Side chains at the interface of a minibinder and a bacterial monooxygenase

The surface this binder covers lies near the C-terminus of a bacterial antibiotic biosynthesis monooxygenase, where a helical stretch runs beside a strand. It combines phenylalanines and smaller nonpolar side chains with positively charged neighbours. The structures are computed and the binding effects predicted, with nothing measured, so either could be mistaken.

Target sequence: MIYGVVSVRVKAGKLREFLELFKSNAITVRQEKGCIQYIPVVDIDVSLPIQALDKNVVTILETWESLAALRDHFATPHMAAYFKKEKDLIEGVSLKMLQEA

Starting minibinder, 83 residues: SKEEHLAVIDRLLEQVGDQKGLSSVDKLQLVILLYWAKKEVANNDVTPEAIEDSLEFADENKDALESEFYDDFVDLIEELRNQ

Folding the sequences together gives this model.
């Protein structure tokens, strides 16, 4: 199991457009061999005193069966097309690929 | 050869993090282009679309890429186009 936590900083005013683009592509991504989870999530205020909130960050929660499945995901034409469109909507990305400890 | 091209792609992937002139967004796009190229080379099925997108990226980011990396990337893509 490979777990992904991808933080996407979306440009001001572009959040709705980004989520529409992401969700459209995610339909195809979830059909990829070895894709277990591929979900955009946003911060939720649960009134914890130490909670950080960032309204312009979308977090992507990913789960892949194997490293091979993750590599195949990066190699697809639909991901290449998606990233060409995404780059106009975002100003930063940070990727963490993780395994169970 | 196929084996030589795959080895060049792997070397370029290892060097993406060293491209200090690229933003995190552009680094991710470059990684995607290299994995796409790797799969198509491995399958002996390099498409015009993969070639075009890679050359477009190189042209748009020429000043941000280290010169040796740029030359190696363009040389690879041109070799793939001409086979």

The binder's second helix supplies most of the contacts. Its Ser24 hydrogen-bonds to the backbone of target Val93, while Val25 rests on target Lys87, Ile90 and Gly92. Leu28 and Ile32 flank target Phe83, and Gln29 hydrogen-bonds to target Lys87. Further along, Tyr35, Trp36 and Lys39 together cover target Phe74, Ala75, Pro77 and Ala80. From the third helix, Asp53 and Glu56 form salt bridges with target Lys84, and Glu60 with target Lys87.

Every substitution is in the binder. Each mutant is built from, and compared with, the best design so far, called the current lead.

The first mutant carries Leu28→Tyr and Tyr35→Trp. With the starting design as reference, predicted affinity decreases. Tyr28 keeps the leucine's contacts with target Phe83, Val93 and Leu95 and adds Phe74, while Trp35 trades target Ala75 for Arg71. The larger rings may fit less comfortably despite their reach, though their effects cannot be separated here.

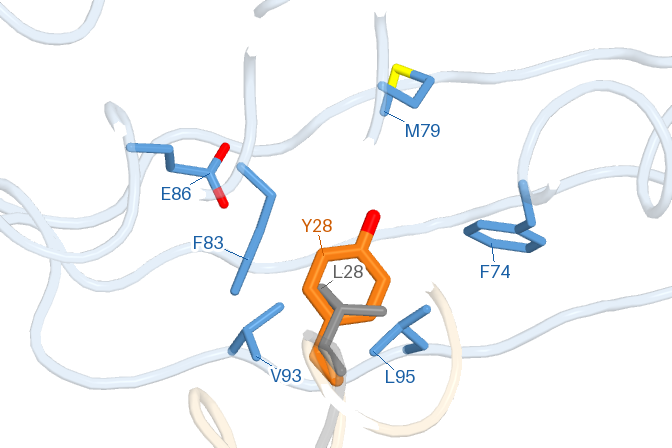
Leu28→Tyr near target Phe74, Phe83, Val93 and Leu95, with the old side chain gray, the new one orange and target residues blue. Each close-up shows one of several predicted models, with close polar atoms joined by dashes; only those that persist from model to model count as bonds in the text.

Combining Ser24→Asn, Tyr35→Glu, Asp53→Ala and Glu60→Tyr yields a binder expected to grip the target less firmly than the current lead. Glu35 gains a salt bridge with target Arg71. However, Asn24 loses the backbone hydrogen bond to target Val93, and positions 53 and 60 give up their bridges to the target lysines. Those losses plausibly outweigh the new pairing.

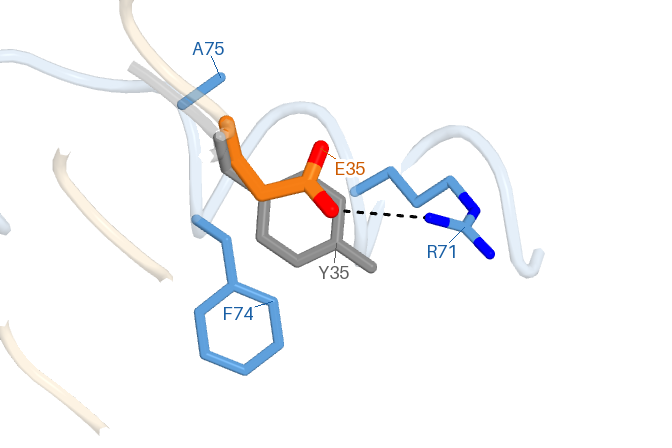
Tyr35→Glu beside target Arg71, Phe74 and Ala75.

Here's my read on the prediction for Val25→Ala with Tyr35→Ser: probably no real difference. Ala25 retains only target Ile90, Ser35 still lies against target Phe74 and Ala75, and binder Ile32 picks up target Met79. Smaller side chains seem tolerable in this pairing, but the starting design remains the lead.

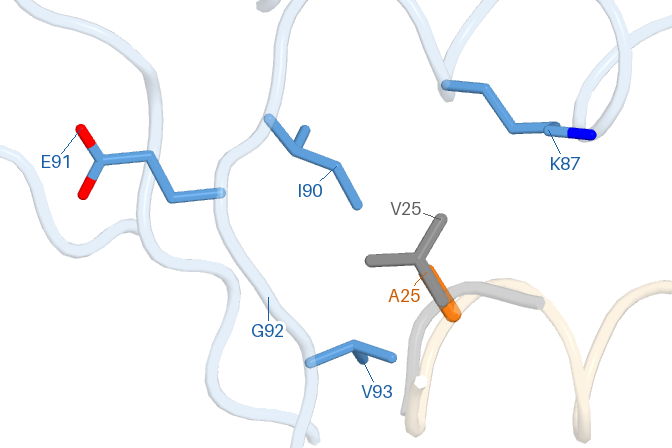
Val25→Ala beside target Lys87, Ile90 and Gly92.

The takeaway for Lys39→Val with Glu60→Val is that predicted binding deteriorates sharply. Val39 still touches target Ala75, but Val60 cannot replace the salt bridge to target Lys87. Valine also branches close to the backbone and suits helices poorly, which may add to the cost at these helical positions.

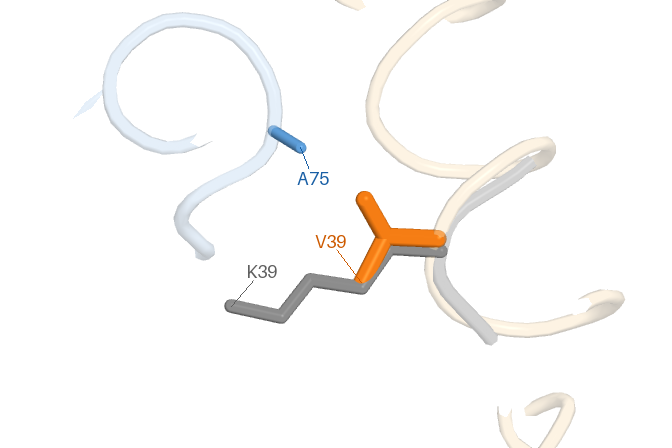
Lys39→Val next to target Ala75.

On the mutant with Ser24→Arg, Val25→Thr, Gln29→Leu and Tyr35→Ile, the computed verdict is strongly detrimental. The binder can no longer be placed reliably on the target, so its new contacts are unknown. Replacing the serine and glutamine that hydrogen-bond to target Val93 and Lys87 is one possible cause.

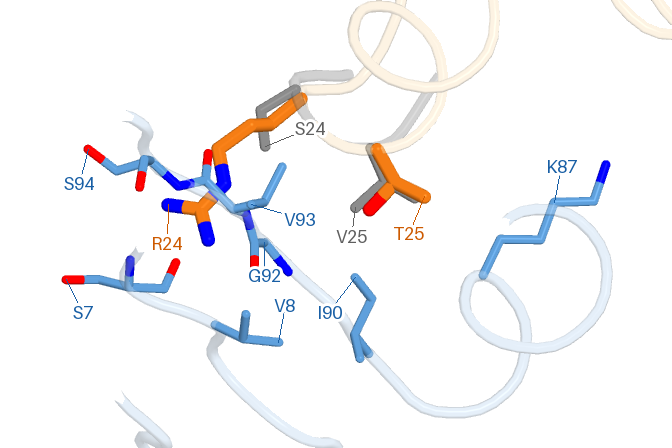
Val25→Thr and Ser24→Arg, overlaid on the earlier design's pose, near target Lys87, Ile90, Gly92 and Val93.

For the mutant with Leu28→Tyr and Asp53→Ser, the interface is predicted to bind worse. Tyr28 again adds target Phe74 to its contacts, and Ser53 loses the salt bridge to target Lys84. Both mutants containing Tyr28 fall behind, which suggests that leucine fits better, although neither tests the tyrosine alone.

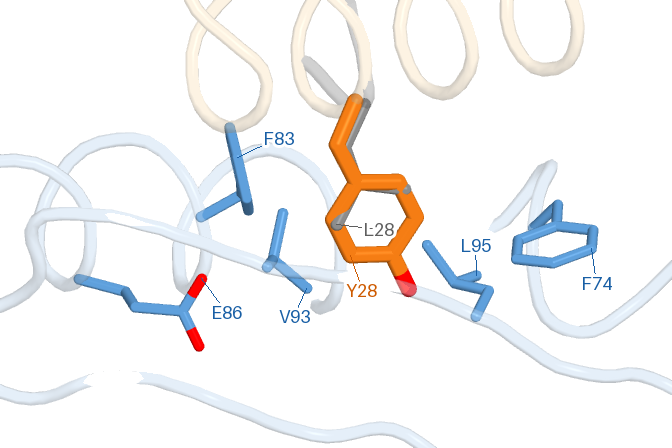
Leu28→Tyr among target Phe74, Phe83, Val93 and Leu95.

Following Gln29→Arg and Glu56→Trp, modelled affinity falls relative to the current lead. Arg29 lies against target Phe83 and Lys87, but puts a positive charge near that lysine where there was a hydrogen bond. Trp56 loses the bridge to target Lys84 and finds no lasting contact. Both changes appear to weaken the charge match with this basic patch.

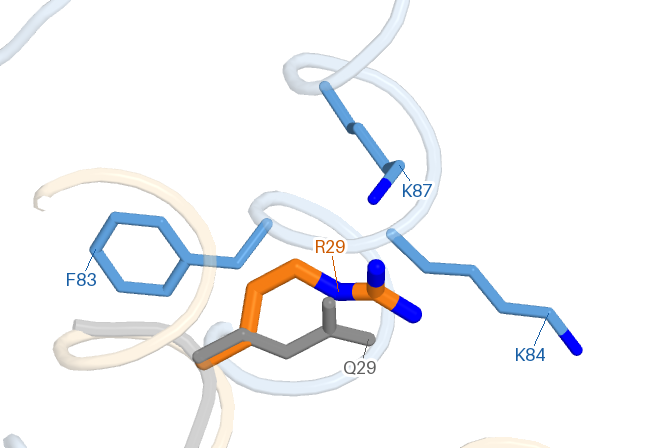
Gln29→Arg facing target Phe83, Lys84 and Lys87.

Together, Val25→Asn, Gln29→Asp, Ile32→Leu and Glu60→Asp give a binder predicted to hold the target far less firmly. No dependable bound arrangement emerges, so contacts cannot explain the result. In the current lead, positions 25, 29 and 60 all meet target Lys87, and changing them at once may undo that cluster.

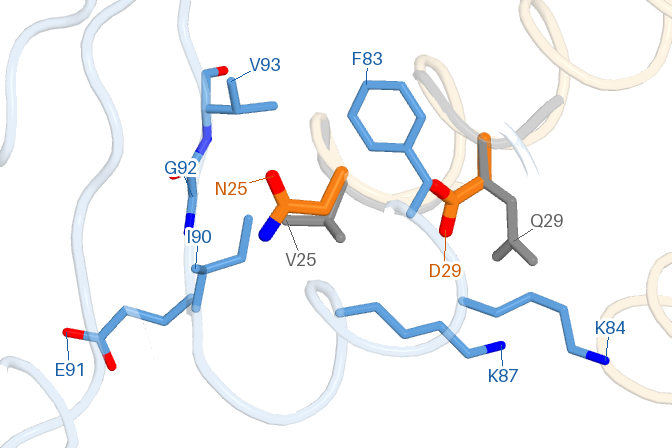
Val25→Asn and Gln29→Asp, superimposed on the earlier design's pose, near target Phe83, Lys87 and Ile90.

My reading of the prediction for Gln29→Asn with Asp53→Glu is a probable loss in affinity. Glu53 preserves the salt bridge to target Lys84. Asn29, one carbon shorter than glutamine, loses target Lys87 and only grazes Phe83. Reach is the likely problem: even a conservative substitution can leave a polar group short of its partner.

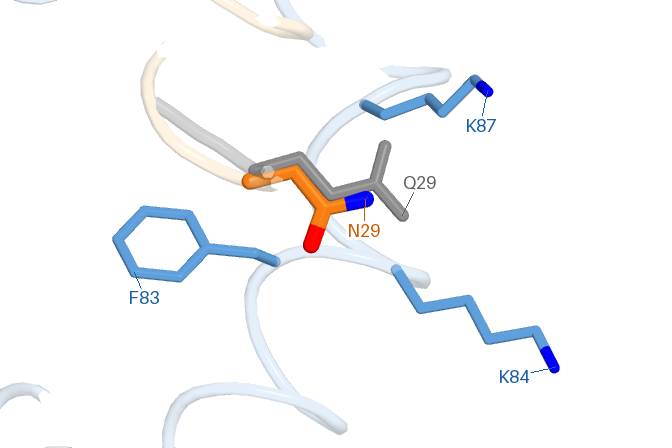
Gln29→Asn beside target Phe83, Lys84 and Lys87.

With Tyr35→Phe and Trp36→Phe, the upshot is that computed binding deteriorates. Phe35 keeps target Phe74 but loses Ala75, and Phe36 shifts from target Pro77 and Ala80 to Ala75, Thr76 and Pro77. The bridge from binder Glu56 to target Lys84 also disappears, so trimming these rings may alter how the binder sits.

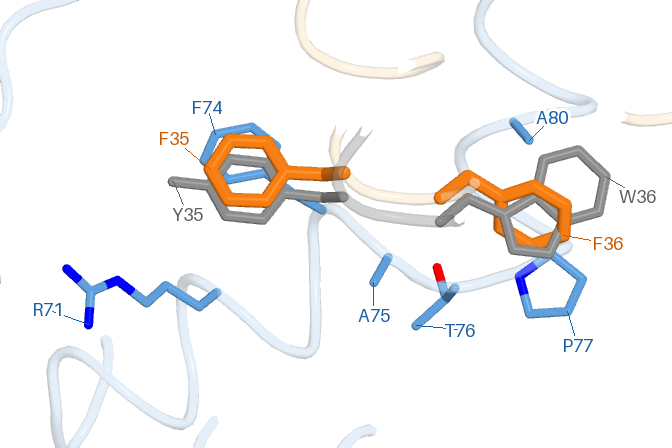
Trp36→Phe and Tyr35→Phe near target Phe74, Ala75, Thr76, Pro77 and Ala80.

For Ile32→Leu with Ile77→Phe, the predicted verdict is beneficial. Leu32 keeps target Phe74 and Phe83 while releasing Ala80, and binder Val25 and Gln29 now also meet target Phe83. Binder Phe77, in the fourth helix, stays off the target, like the isoleucine before it. The second helix may settle better around target Phe83, through either substitution or both. Both are carried forward in the new lead.

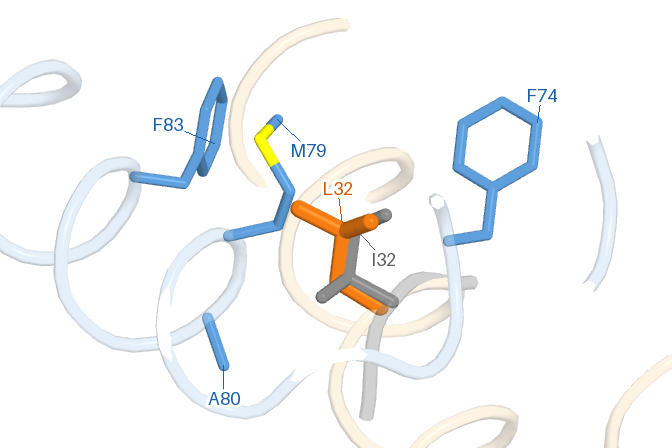
Ile32→Leu among target Phe74, Met79, Ala80 and Phe83.

In the mutant with Asp53→Ala and Glu60→Asp, the interface is expected to bind worse than in this new lead. Glu60 by now only brushes target Lys87, and Asp60 makes no lasting contact. Ala53 removes a salt bridge to target Lys84, which looks the likelier source of the loss.

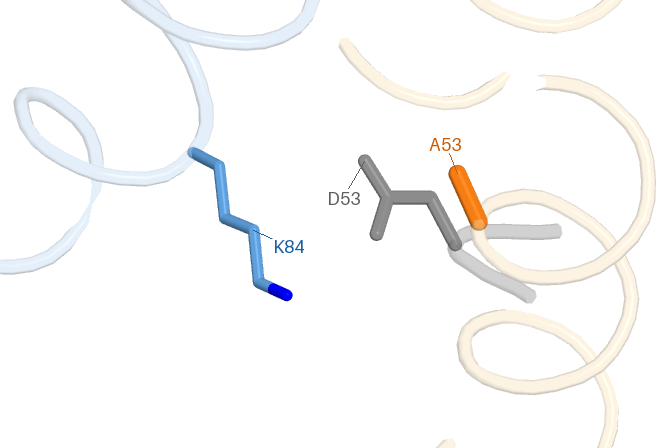
Asp53→Ala opposite target Lys84.

After Asp18→Glu, Tyr35→Met, Asn43→Glu and Phe73→Ile, predicted affinity increases over the current lead. Flexible Met35 keeps target Phe74 and Ala75 and also reaches Arg71, although binder Lys39 loses a salt bridge it had made with target Asp72. Binder positions 18, 43 and 73, in the first, second and fourth helices, have no persistent target contact before or after. Methionine offers the most visible explanation, but the others could act through the fold or overall charge. All four pass into the current lead.

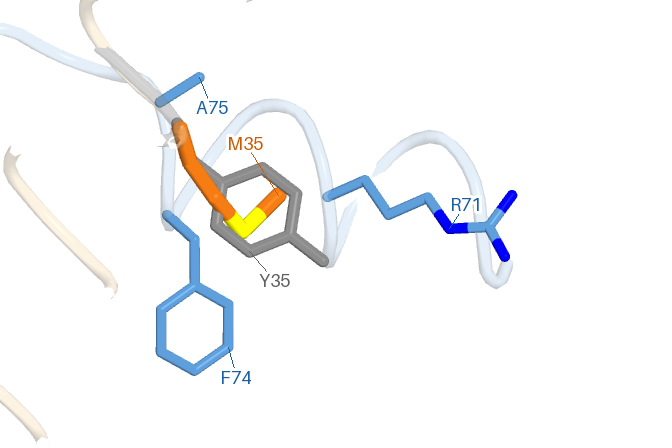
Tyr35→Met beside target Arg71, Phe74 and Ala75.

The set Gln29→Val, Leu32→Phe, Met35→Ser and Glu56→Arg yields a binder expected to grip much less firmly. Its position on the target is too uncertain for contacts to be read. Valine cannot supply the glutamine's hydrogen bond to target Lys87, and arginine reverses a charge that paired with target Lys84. Either could contribute.

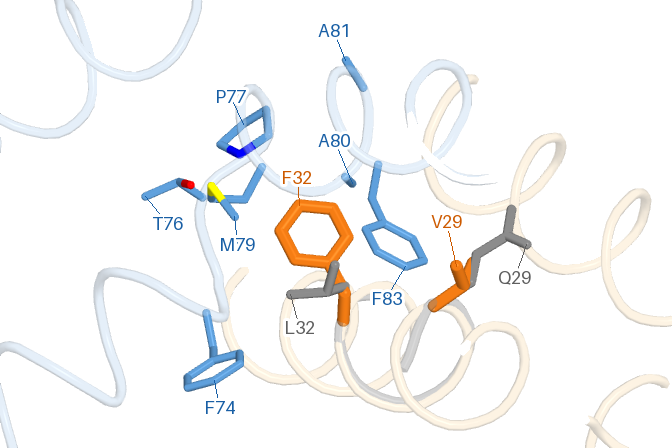
Leu32→Phe and Gln29→Val, laid over the earlier design's pose, near target Phe74, Met79, Ala80 and Phe83.

Here's how I read the prediction for Val25→Ile, Gln29→Glu, Leu32→Lys and Met35→Phe: probably a large loss in affinity. Glu29 forms a salt bridge with target Lys87, and Ile25 exchanges that lysine for target Glu91. But Lys32 loses target Met79 and Phe83, Phe35 loses target Arg71, and binder Glu56 parts from target Lys84. Putting a charge into the nonpolar centre at position 32 is a plausible main cost.

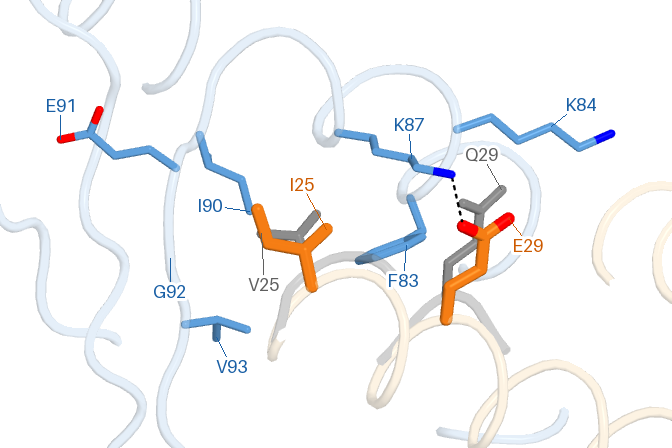
Val25→Ile and Gln29→Glu near target Phe83, Lys87, Ile90 and Glu91.

The takeaway for Gln29→Tyr with Leu32→Tyr is that predicted binding improves. Tyr29 gives up the hydrogen bond to target Lys87 but lies against target Phe83, Lys84 and Lys87. Tyr32 keeps target Phe74, Met79 and Phe83 and adds Ala80. Binder Val25 also gains target Glu91, and binder Val31 meets target Phe74. Lysines have long hydrocarbon stems on which a ring can rest, so broader packing may more than repay the lost hydrogen bond. The tyrosines are kept, and their benefit can be assigned only to the pair.

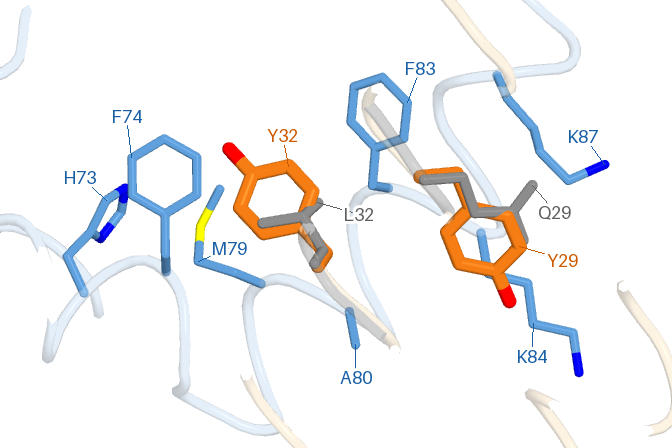
Leu32→Tyr and Gln29→Tyr among target Phe74, Met79, Ala80, Phe83, Lys84 and Lys87.

This mutant is the best design overall, with a confidently modelled interface and predicted binding far better than at the start. It differs from the starting design by Asp18→Glu, Gln29→Tyr, Ile32→Tyr, Tyr35→Met, Asn43→Glu, Phe73→Ile and Ile77→Phe.

Final sequence: SKEEHLAVIDRLLEQVGEQKGLSSVDKLYLVYLLMWAKKEVAENDVTPEAIEDSLEFADENKDALESEFYDDIVDLFEELRNQ

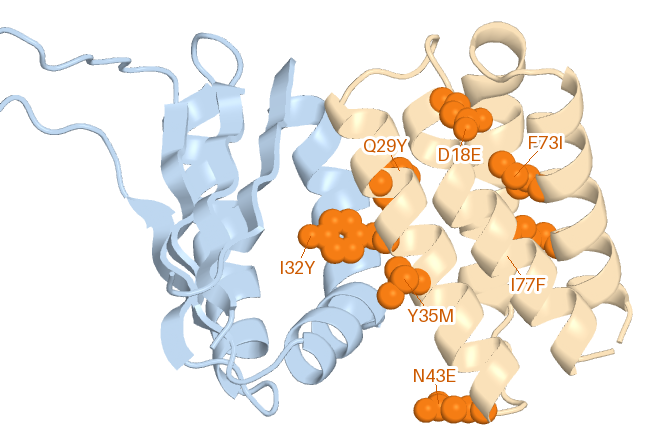
The whole final complex, with the target pale blue, the binder pale orange and side chains that differ from the start as orange spheres.

Against this target, the predictions favor a helix that packs broadly over target Phe74 and Phe83, using leucine at binder position 28 and tyrosines together at 29 and 32. At one end, the preferred design keeps Ser24 for its hydrogen bond to the target strand, with a small nonpolar residue at 25. At the other, it keeps Trp36 over target Pro77 and Ala80, and uses methionine at 35 to reach target Arg71, Phe74 and Ala75. Acidic residues at binder positions 53 and 56 are favored opposite target Lys84.

The predictions argue against positive charge at binder positions 29, 32 and 56, a shorter side chain at 29, tyrosine at 28, paired valines at 39 and 60, and removal of the acids facing target Lys84. Because every mutant combines substitutions, each of these preferences is an inference from changes made together.